Side-chain substitutions in a minibinder against TolA

The target was the cell envelope biogenesis protein TolA from Phenylobacterium.

Target sequence: MKVFVTSDGFTDYVVAVSSRAKALAAWGAHQDLFQTGGARETDDPELIAAASAQPGQVLRRPSTVTPLIPPKRASAKPAPPPPKPPVPTKPRGPTPAQLRKVAELEAELEATAERHAAELAVIAAEKRDLEQRRDASEAQFLSRRSELREALRKARLALR

Starting binder sequence: SAEARRALAALGWEVSTPEENNAVMGENLLRRLRAAGVSPEERARIYEAHLRGFREMMRRAAQ

Predicted starting complex, target first:
Amino acid sequence: MKVFVTSDGFTDYVVAVSSRAKALAAWGAHQDLFQTGGARETDDPELIAAASAQPGQVLRRPSTVTPLIPPKRASAKPAPPPPKPPVPTKPRGPTPAQLRKVAELEAELEATAERHAAELAVIAAEKRDLEQRRDASEAQFLSRRSELREALRKARLALR
Amino acid sequence: SAEARRALAALGWEVSTPEENNAVMGENLLRRLRAAGVSPEERARIYEAHLRGFREMMRRAAQ
């Protein structure tokens, strides 16, 4: 088992699996994040302990939570922090505001997927209509051709 | 286990699925695009491409 880590600038993801390909599949990543430099294997014993407690399962954590590894100061370029209050009053876990934001964005993702599905349904209906019009045109042609062949046969018989 | 999951949660870790990971990554993509001033239409197109890539990856993984 190896432990791999990636980040999207706001959330860290870690998983204990046997290969990079399995890590990409576990994260749901469609790009090779190891090639782009967005993912790496880690030797950090804190990350190994966390990921190995749930092998094969991805663990995620907001990058701003007090981590087992130091937070990256360069993840997302934030607005400069105000000159500081030194007070670390932020809770270590997710705040209610953070949870609400996640829920709102998840709802937006679902709504976006529903709109896309509705667009595809409209396109499919238009395609079916065009196919029906094509089929009706061909049926009319075949019917008319049959009528003309029969009329021609009768007309030819009348010449004798 | 439930005990292991509670210990991980105390350290800020949550167990997640590929679908949840893709949703969170997509959410953070939209956040970055909005901060960069990308228009709503362009953000939607880029997000759609993200979803297509995820579906392709999941389809390949199922083989």
């Amino acid at each position: 088992m190896k432990v791999f880590v990636t980040s999207d600038g706001f959330t860290d993801y870690v998983v204990a699996v046997s290969s990079r390909a399995k890590a990409l599949a576990a994260w749901g990543a469609h790009q090779d994040l190891f090639q782009t430099g967005g993912a790496r294997e880690t030797d950090d014993p804190e990350l190994i302990a966390a990921a190995s407690a749930q092998p094969g399962q991805v663990l995620r954590r907001p990058s701003t939570v007090t981590p087992l590894i130091p937070p990256k100061r360069a993840s997302a370029k934030p607005a400069p922090p105000p000159p500081k209050p030194p007070v670390p009053t932020k809770p270590r876990g997710p705040t209610p505001a953070q949870l609400r934001k996640v829920a709102e964005l998840e709802a937006e993702l679902e709504a976006t997927a529903e709109r896309h599905a509705a667009e595809l349904a409209v396109i499919a209906a238009e395609k079916r209509d065009l196919e029906q019009r094509r089929d009706a045109s061909e049926a009319q042609f075949l019917s008319r051709r049959s009528e003309l062949r029969e009329a021609l046969r009768k007309a030819r018989l009348a010449l004798r | 286990s439930a005990e292991a999951r509670r210990a991980l949660a105390a350290l800020g870790w949550e167990v997640s699925t590929p679908e949840e990971n893709n949703a969170v990554m997509g959410e953070n993509l939209l956040r970055r695009l909005r901060a960069a001033g990308v228009s709503p239409e362009e953000r939607a197109r880029i997000y759609e491409a993200h979803l297509r890539g995820f579906r392709e990856m999941m389809r390949r993984a199922a083989q």

All structures and outcomes described here came from computational predictions evaluated at the binding interface, and none was measured.

1. The first candidate carried tyrosine in place of Met57, in the binder's third helix. The modelled interaction was about as strong as that of the starting design, which remained the template, meaning the best design so far. Methionine had rested against target Ala25, Gly28, Ala29 and His30. Tyrosine kept Ala25 and Gly28 and hydrogen-bonded to the Ala25 backbone, while binder Arg43 gained contact with target Glu126. These gains may have offset the lost packing.

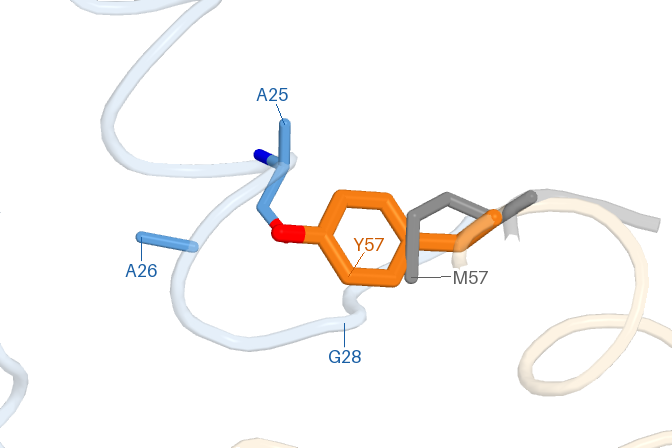
Tyrosine in place of binder Met57 near target Ala25, Ala26 and Gly28, with the old side chain gray, the new one orange and target residues blue. Only one of the repeated predictions is pictured each time, with dashes for its possible hydrogen bonds; some don't hold up in repeat predictions, and the text doesn't count them.

2. Isoleucine in place of Leu11, in the binder's first helix, came with lysine in place of Arg31, in the second. The modelled interaction became much weaker. Leu11 had made a backbone hydrogen bond to target Arg61, and Arg31 had lain against target Phe10. The candidate could not be placed reliably, so its contacts were unknown. Both substitutions were chemically conservative, but matching charge and hydrophobicity did not suffice for this pair.

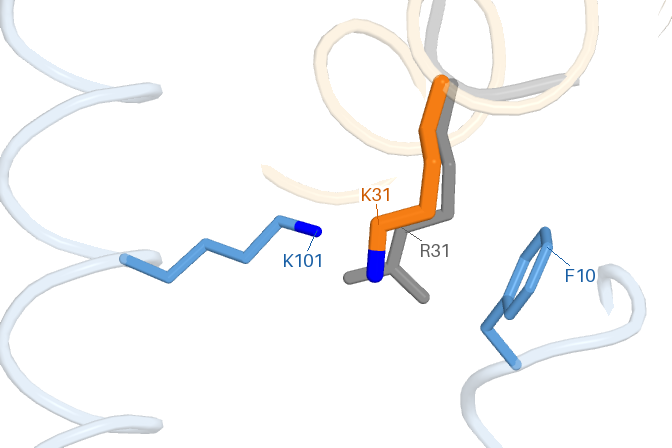
Lysine in place of binder Arg31, with target Phe10 and Lys101.

3. This candidate had threonine in place of Ser16, in the loop after the binder's first helix, and arginine in place of Ala23, in the second helix. Together they greatly weakened the modelled interaction. Ser16 had formed a backbone hydrogen bond with target Val58 and had both touched and hydrogen-bonded to target Arg60, whereas Ala23 had no lasting partner. No dependable binding arrangement emerged. Threonine's branch may have crowded the loop, though the bulky arginine could equally have been responsible.

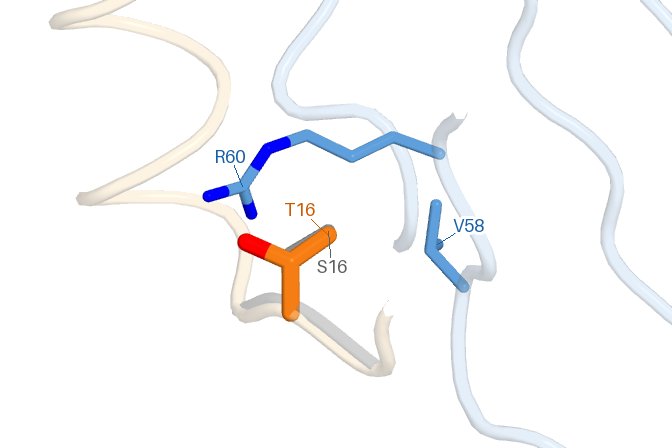
Threonine in place of binder Ser16, beside target Val58 and Arg60.

4. With phenylalanine in place of Val15 in the binder's loop and tryptophan in place of Asn28 in its second helix, the modelled interaction got weaker. Val15 had contacted target Gln57 and Leu59. Asn28 had hydrogen-bonded to target Asp8 and Thr11 and nestled against Asp8 and Phe10. The new complex was too uncertain to interpret, but either large ring may have fitted poorly where a compact side chain had sat.

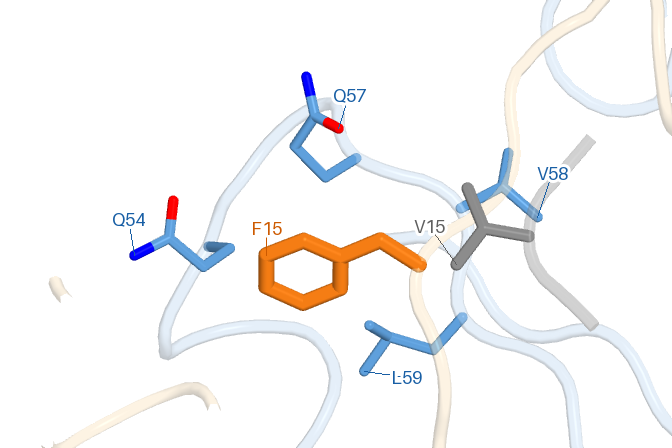
Phenylalanine in place of binder Val15, with target Gln54, Gln57, Val58 and Leu59.

5. Threonine in place of Tyr47, in the binder's third helix, weakened the modelled interaction. Tyrosine had made no consistent contact with the target, and the candidate's position was uncertain, so the contacts did not explain the result. One possibility was that threonine, which is smaller and favors helices poorly, unsettled the binder's own fold.

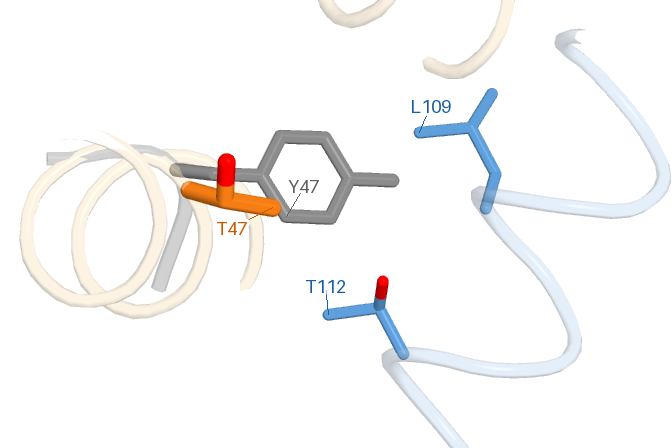
Threonine in place of binder Tyr47, with target Leu109 and Thr112.

6. The binder's second helix received aspartate in place of Pro18 and phenylalanine in place of Met25. A much weaker modelled interaction resulted. Pro18 had only grazed target Ala26, while Met25 had packed against target Tyr13, and the prediction gave no trustworthy picture of their replacements. A rigid ring might have suited that space less well than flexible methionine, but its effect could not be separated from that of the new charge.

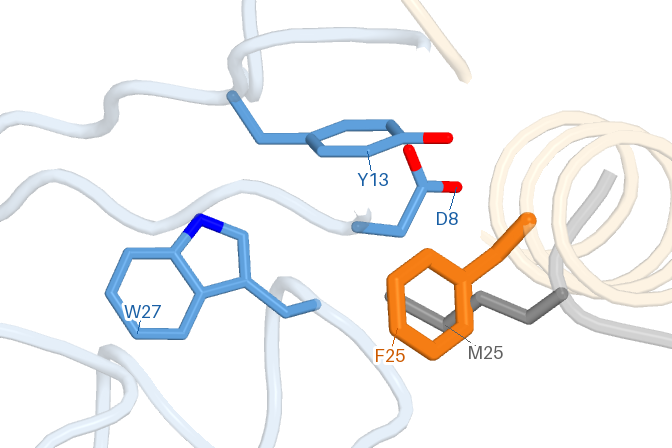
Phenylalanine in place of binder Met25, near target Asp8, Tyr13 and Trp27.

7. Aspartate in place of Arg31, alone in the binder's second helix, made the modelled interaction far weaker. Arginine had leaned on target Phe10, and the candidate had no well-defined placement. Arginine's long chain and flat, positive tip can both lie against an aromatic ring. Short, negative aspartate offers neither feature, which plausibly accounted for the loss.

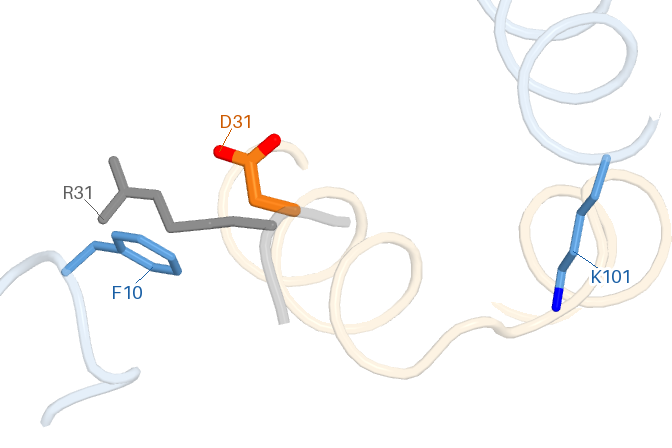
Aspartate in place of binder Arg31, with target Phe10 and Lys101.

8. The binder's loop took aspartate in place of Val15, and the modelled interaction weakened sharply. Valine had covered target Gln57 and Leu59, while the candidate could not be positioned with confidence. Putting a carboxylate against leucine would strip away water without supplying a compensating partner, so the site probably favored a nonpolar side chain.

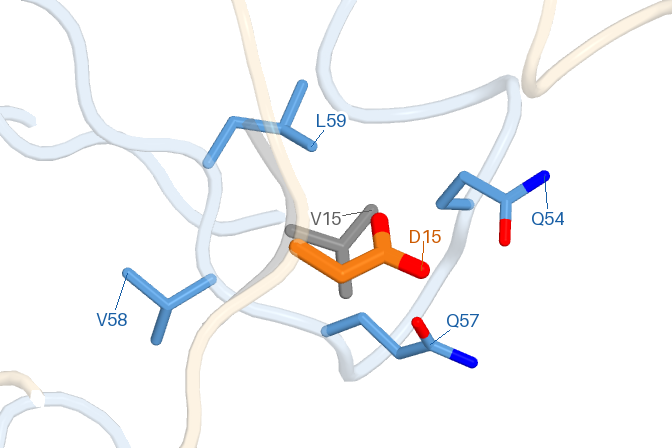
Aspartate in place of binder Val15, near target Gln54, Gln57, Val58 and Leu59.

9. Tyrosine in place of Ser1, at the binder's amino terminus, was paired with methionine in place of Leu30, in the second helix. The modelled interaction was much weaker. Ser1 had merely brushed target Gln54, and Leu30 had no regular target partner. With no reliable complex for the candidate, these sparse contacts left the loss unexplained.

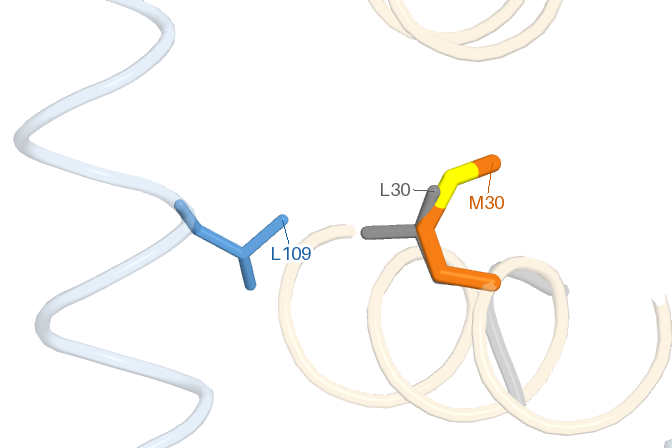
Methionine in place of binder Leu30, with target Leu109.

10. Arginine in place of Ala35, in the binder's second helix, made the modelled interaction much stronger. Alanine had made no persistent target contact. Arginine reached target Phe10 and formed a salt bridge with target Glu119, although binder Met57 lost touch with target Ala29. A long, positive side chain apparently suited a site offering both an aromatic ring and an acid. This candidate became the template.

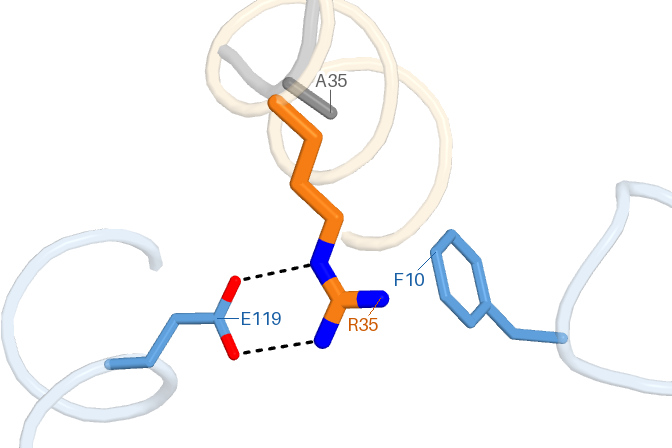
Arginine in place of binder Ala35, with target Phe10 and Glu119.

11. On the template now carrying Arg35, tryptophan in place of Glu20, in the binder's second helix, left the modelled interaction far weaker. Glutamate had formed a salt bridge with target Arg60. The candidate's binding geometry was unresolved, but a neutral indole could not have kept that charge pair, and its bulk may have added to the cost.

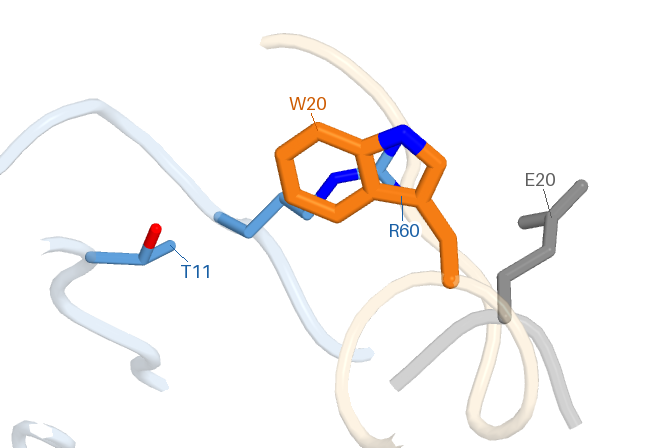
Tryptophan in place of binder Glu20, near target Thr11 and Arg60.

12. The next candidate combined asparagine in place of Arg31 with lysine in place of Arg34, both in the binder's second helix. The modelled interaction weakened greatly. In the current template, Arg31 touched target Phe10, Leu120 and Ile123, and Arg34 formed a salt bridge with target Glu126. No credible arrangement was predicted for the candidate. Asparagine probably lacked the reach for that packing, though lysine might also have disturbed the salt bridge despite keeping the charge.

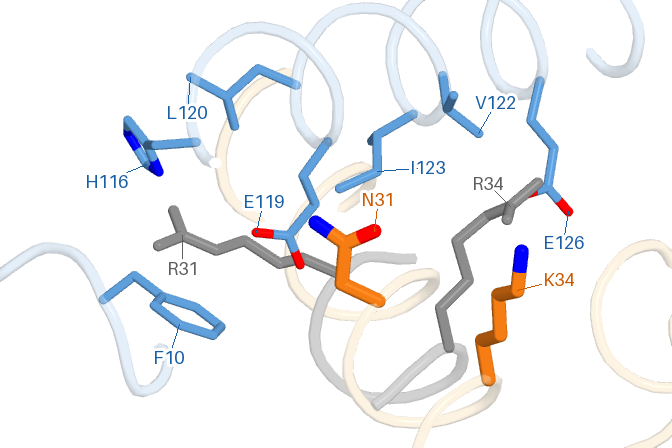
Asparagine in place of binder Arg31 and lysine in place of Arg34, with target residues including Phe10, Leu120, Ile123 and Glu126.

13. Glutamine in place of Leu51, in the binder's third helix, gave a much weaker modelled interaction. Leucine had packed against target Arg134, whereas glutamine held no stable contact. Binder Glu27 also lost target Lys127, and binder Leu30 lost target Glu126 and Lys127, while binder His50 gained target His30. The polar replacement seemed to loosen a whole stretch of the interface.

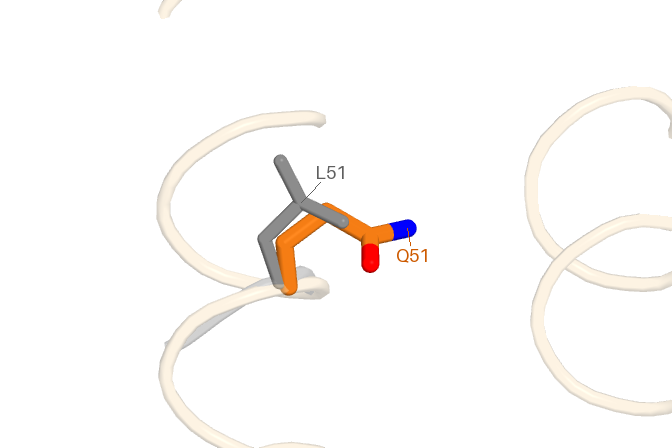
Glutamine in place of binder Leu51, with no target residue close enough to be drawn.

14. Lysine in place of Ala23 and alanine in place of Glu27, both in the binder's second helix, made the modelled interaction far weaker. Glu27 had rested on target Lys127, which Ala23 only skimmed. The candidate's placement was unreliable. Adding a positive charge and removing a negative one near that lysine could have caused repulsion, but neither substitution was tested alone.

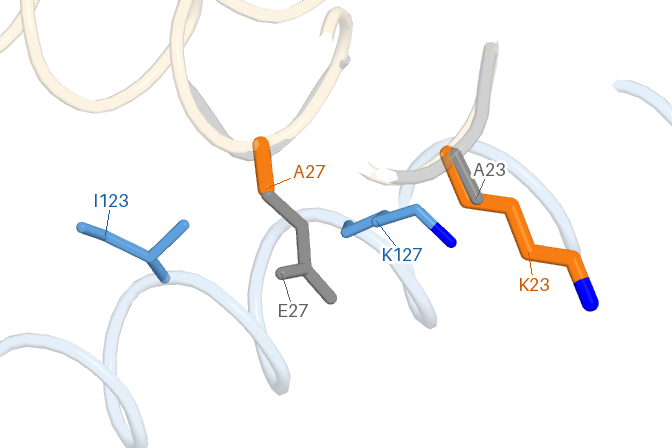
Alanine in place of binder Glu27 and lysine in place of Ala23, with target Ile123 and Lys127.

15. With glutamine in place of Arg55, in the binder's third helix, the modelled interaction was essentially unchanged. A salt bridge to target Glu138 gave way to a hydrogen bond with target Arg134. One polar contact apparently compensated for the other, and the template kept its arginine.

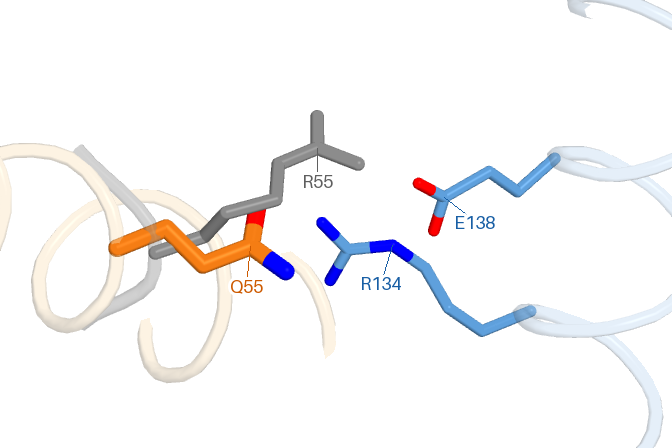
Glutamine in place of binder Arg55, with target Arg134 and Glu138.

16. Serine in place of Gly12, in the binder's loop, accompanied methionine in place of Arg31, in its second helix. The modelled interaction became much weaker. Methionine retained target Phe10 and Ile123 and exchanged Leu120 for Glu119, while serine, like glycine, made only glancing contact around target Arg60 and Arg61. Binder Trp13 gained target Asp12, but binder Leu8 lost target Ala50 and Leu59, and binder Leu11 lost its backbone hydrogen bond to Arg61. These losses near position 12 hinted that the loop relied on glycine's flexibility, although the missing arginine could also have mattered.

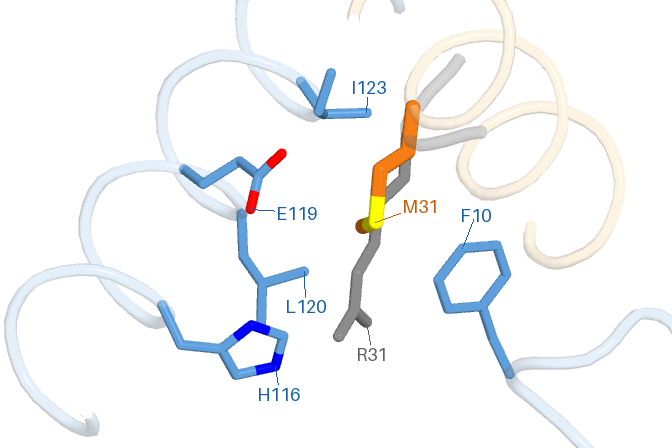
Methionine in place of binder Arg31, with target Phe10, His116, Glu119, Leu120 and Ile123.

17. Isoleucine in place of Glu27, in the binder's second helix, came with leucine in place of Ala61, in the third. The modelled interaction got stronger. The binder shifted on the target, and Ile27 met target Ala117 where glutamate had met Lys127. Leu61 reached target Ala25, whereas alanine had lacked a steady partner. Binder Leu30 lost target Glu126, Lys127 and Leu130, and binder Glu41 came against the like-charged target Glu106. Nonpolar packing on the alanines may have outweighed these costs, though neither substitution could be credited alone. Both were carried into the template.

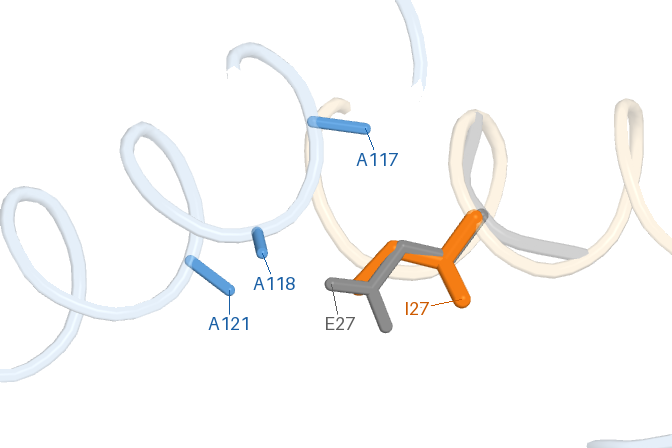
Isoleucine in place of binder Glu27, near target Ala117, Ala118 and Ala121.

18. This candidate had threonine in place of Val24, in the binder's second helix, and arginine in place of Ala49, in the third. The modelled interaction stayed about level, and the template was retained. Valine's packing against target Thr11 and Arg60 gave way to a hydrogen bond to Arg60, while position 49 still scarcely reached target His30. Binder Pro18 gained packing with target Ala26, binder Glu20 a backbone hydrogen bond to Arg60, and binder Asn22 a hydrogen bond to the target Gly28 backbone. Binder Ser16, however, lost its packing on target Val58 and its hydrogen bond to Arg60, perhaps cancelling the gains.

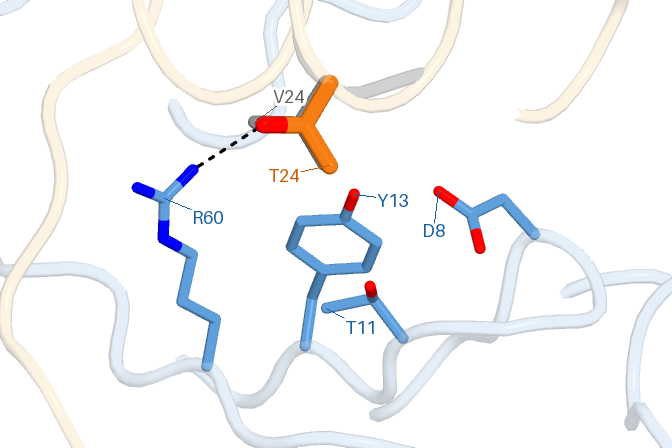
Threonine in place of binder Val24, with target Asp8, Thr11, Tyr13 and Arg60.

19. Threonine in place of Val24 was then tried alone in the binder's second helix. It made no appreciable difference to the modelled interaction and was not kept. Threonine again hydrogen-bonded to target Arg60, with the same gains and losses elsewhere. Those rearrangements could therefore be traced to position 24, and the arginine at binder position 49 had apparently contributed little.

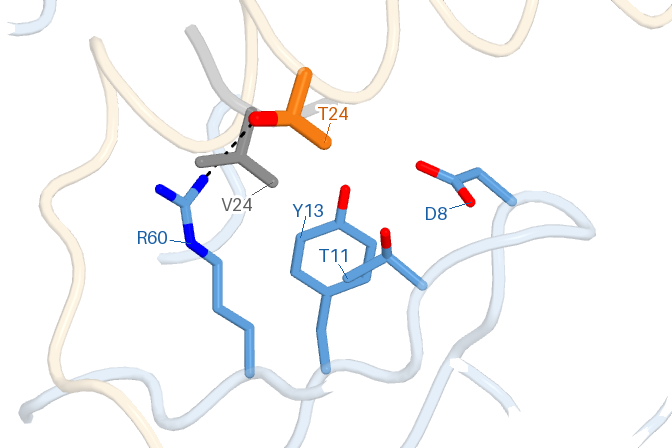
Threonine in place of binder Val24 as a single substitution, near target Asp8, Thr11, Tyr13 and Arg60.

The best design overall was candidate 17, with arginine in place of Ala35, isoleucine in place of Glu27 and leucine in place of Ala61. Its modelled interaction was much stronger than that of the starting design, and its interface was predicted with confidence.

Final binder sequence: SAEARRALAALGWEVSTPEENNAVMGINLLRRLRRAGVSPEERARIYEAHLRGFREMMRRLAQ

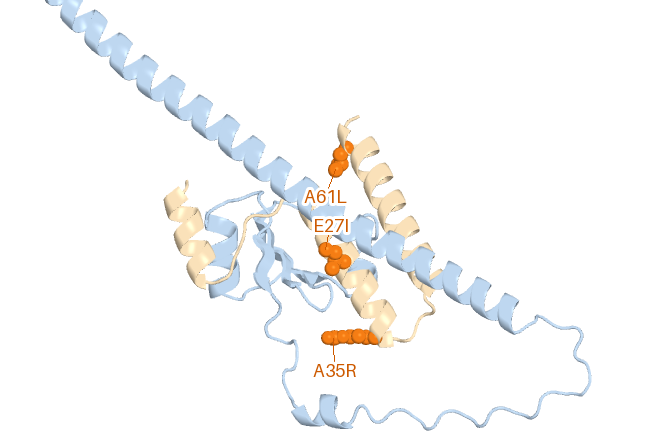
The whole final complex, with the target pale blue, the binder pale orange and the side chains that differ from the start as orange spheres.

Taken together, the predictions favored a binder whose loop ran along the target strand from Gln57 to Arg61. Binder Glu14 and Ser16 paired with its backbone, Leu8 and Val15 covered target Leu59, and the large ring of Trp13 lay among target Val14, Leu47, Ala50 and Leu59. Acidic side chains at binder positions 14 and 20 answered target Arg60.

Around target Phe10, the favored design presented arginines at binder positions 31, 32 and 35, and Arg35 gave the only gain traceable to a single substitution. Nearby, binder Asn28 supplied hydrogen bonds to target Asp8 and Thr11, and binder Met25 covered target Tyr13. Nonpolar side chains at binder positions 27 and 61 were favored as a pair, facing target Ala117 and Ala25. In the final model, binder Tyr47 and Leu51 also packed against target His116, while binder Arg34 and Arg43 met glutamates on the same target helix.

The predictions disfavored aspartate at binder position 15 or 31, tryptophan at 20, threonine at 47 and glutamine at 51. Every candidate that replaced Arg31 had a much weaker modelled interaction, although only aspartate was tested alone. Trading existing contacts for new hydrogen bonds at binder positions 24, 55 and 57 brought no predicted advantage.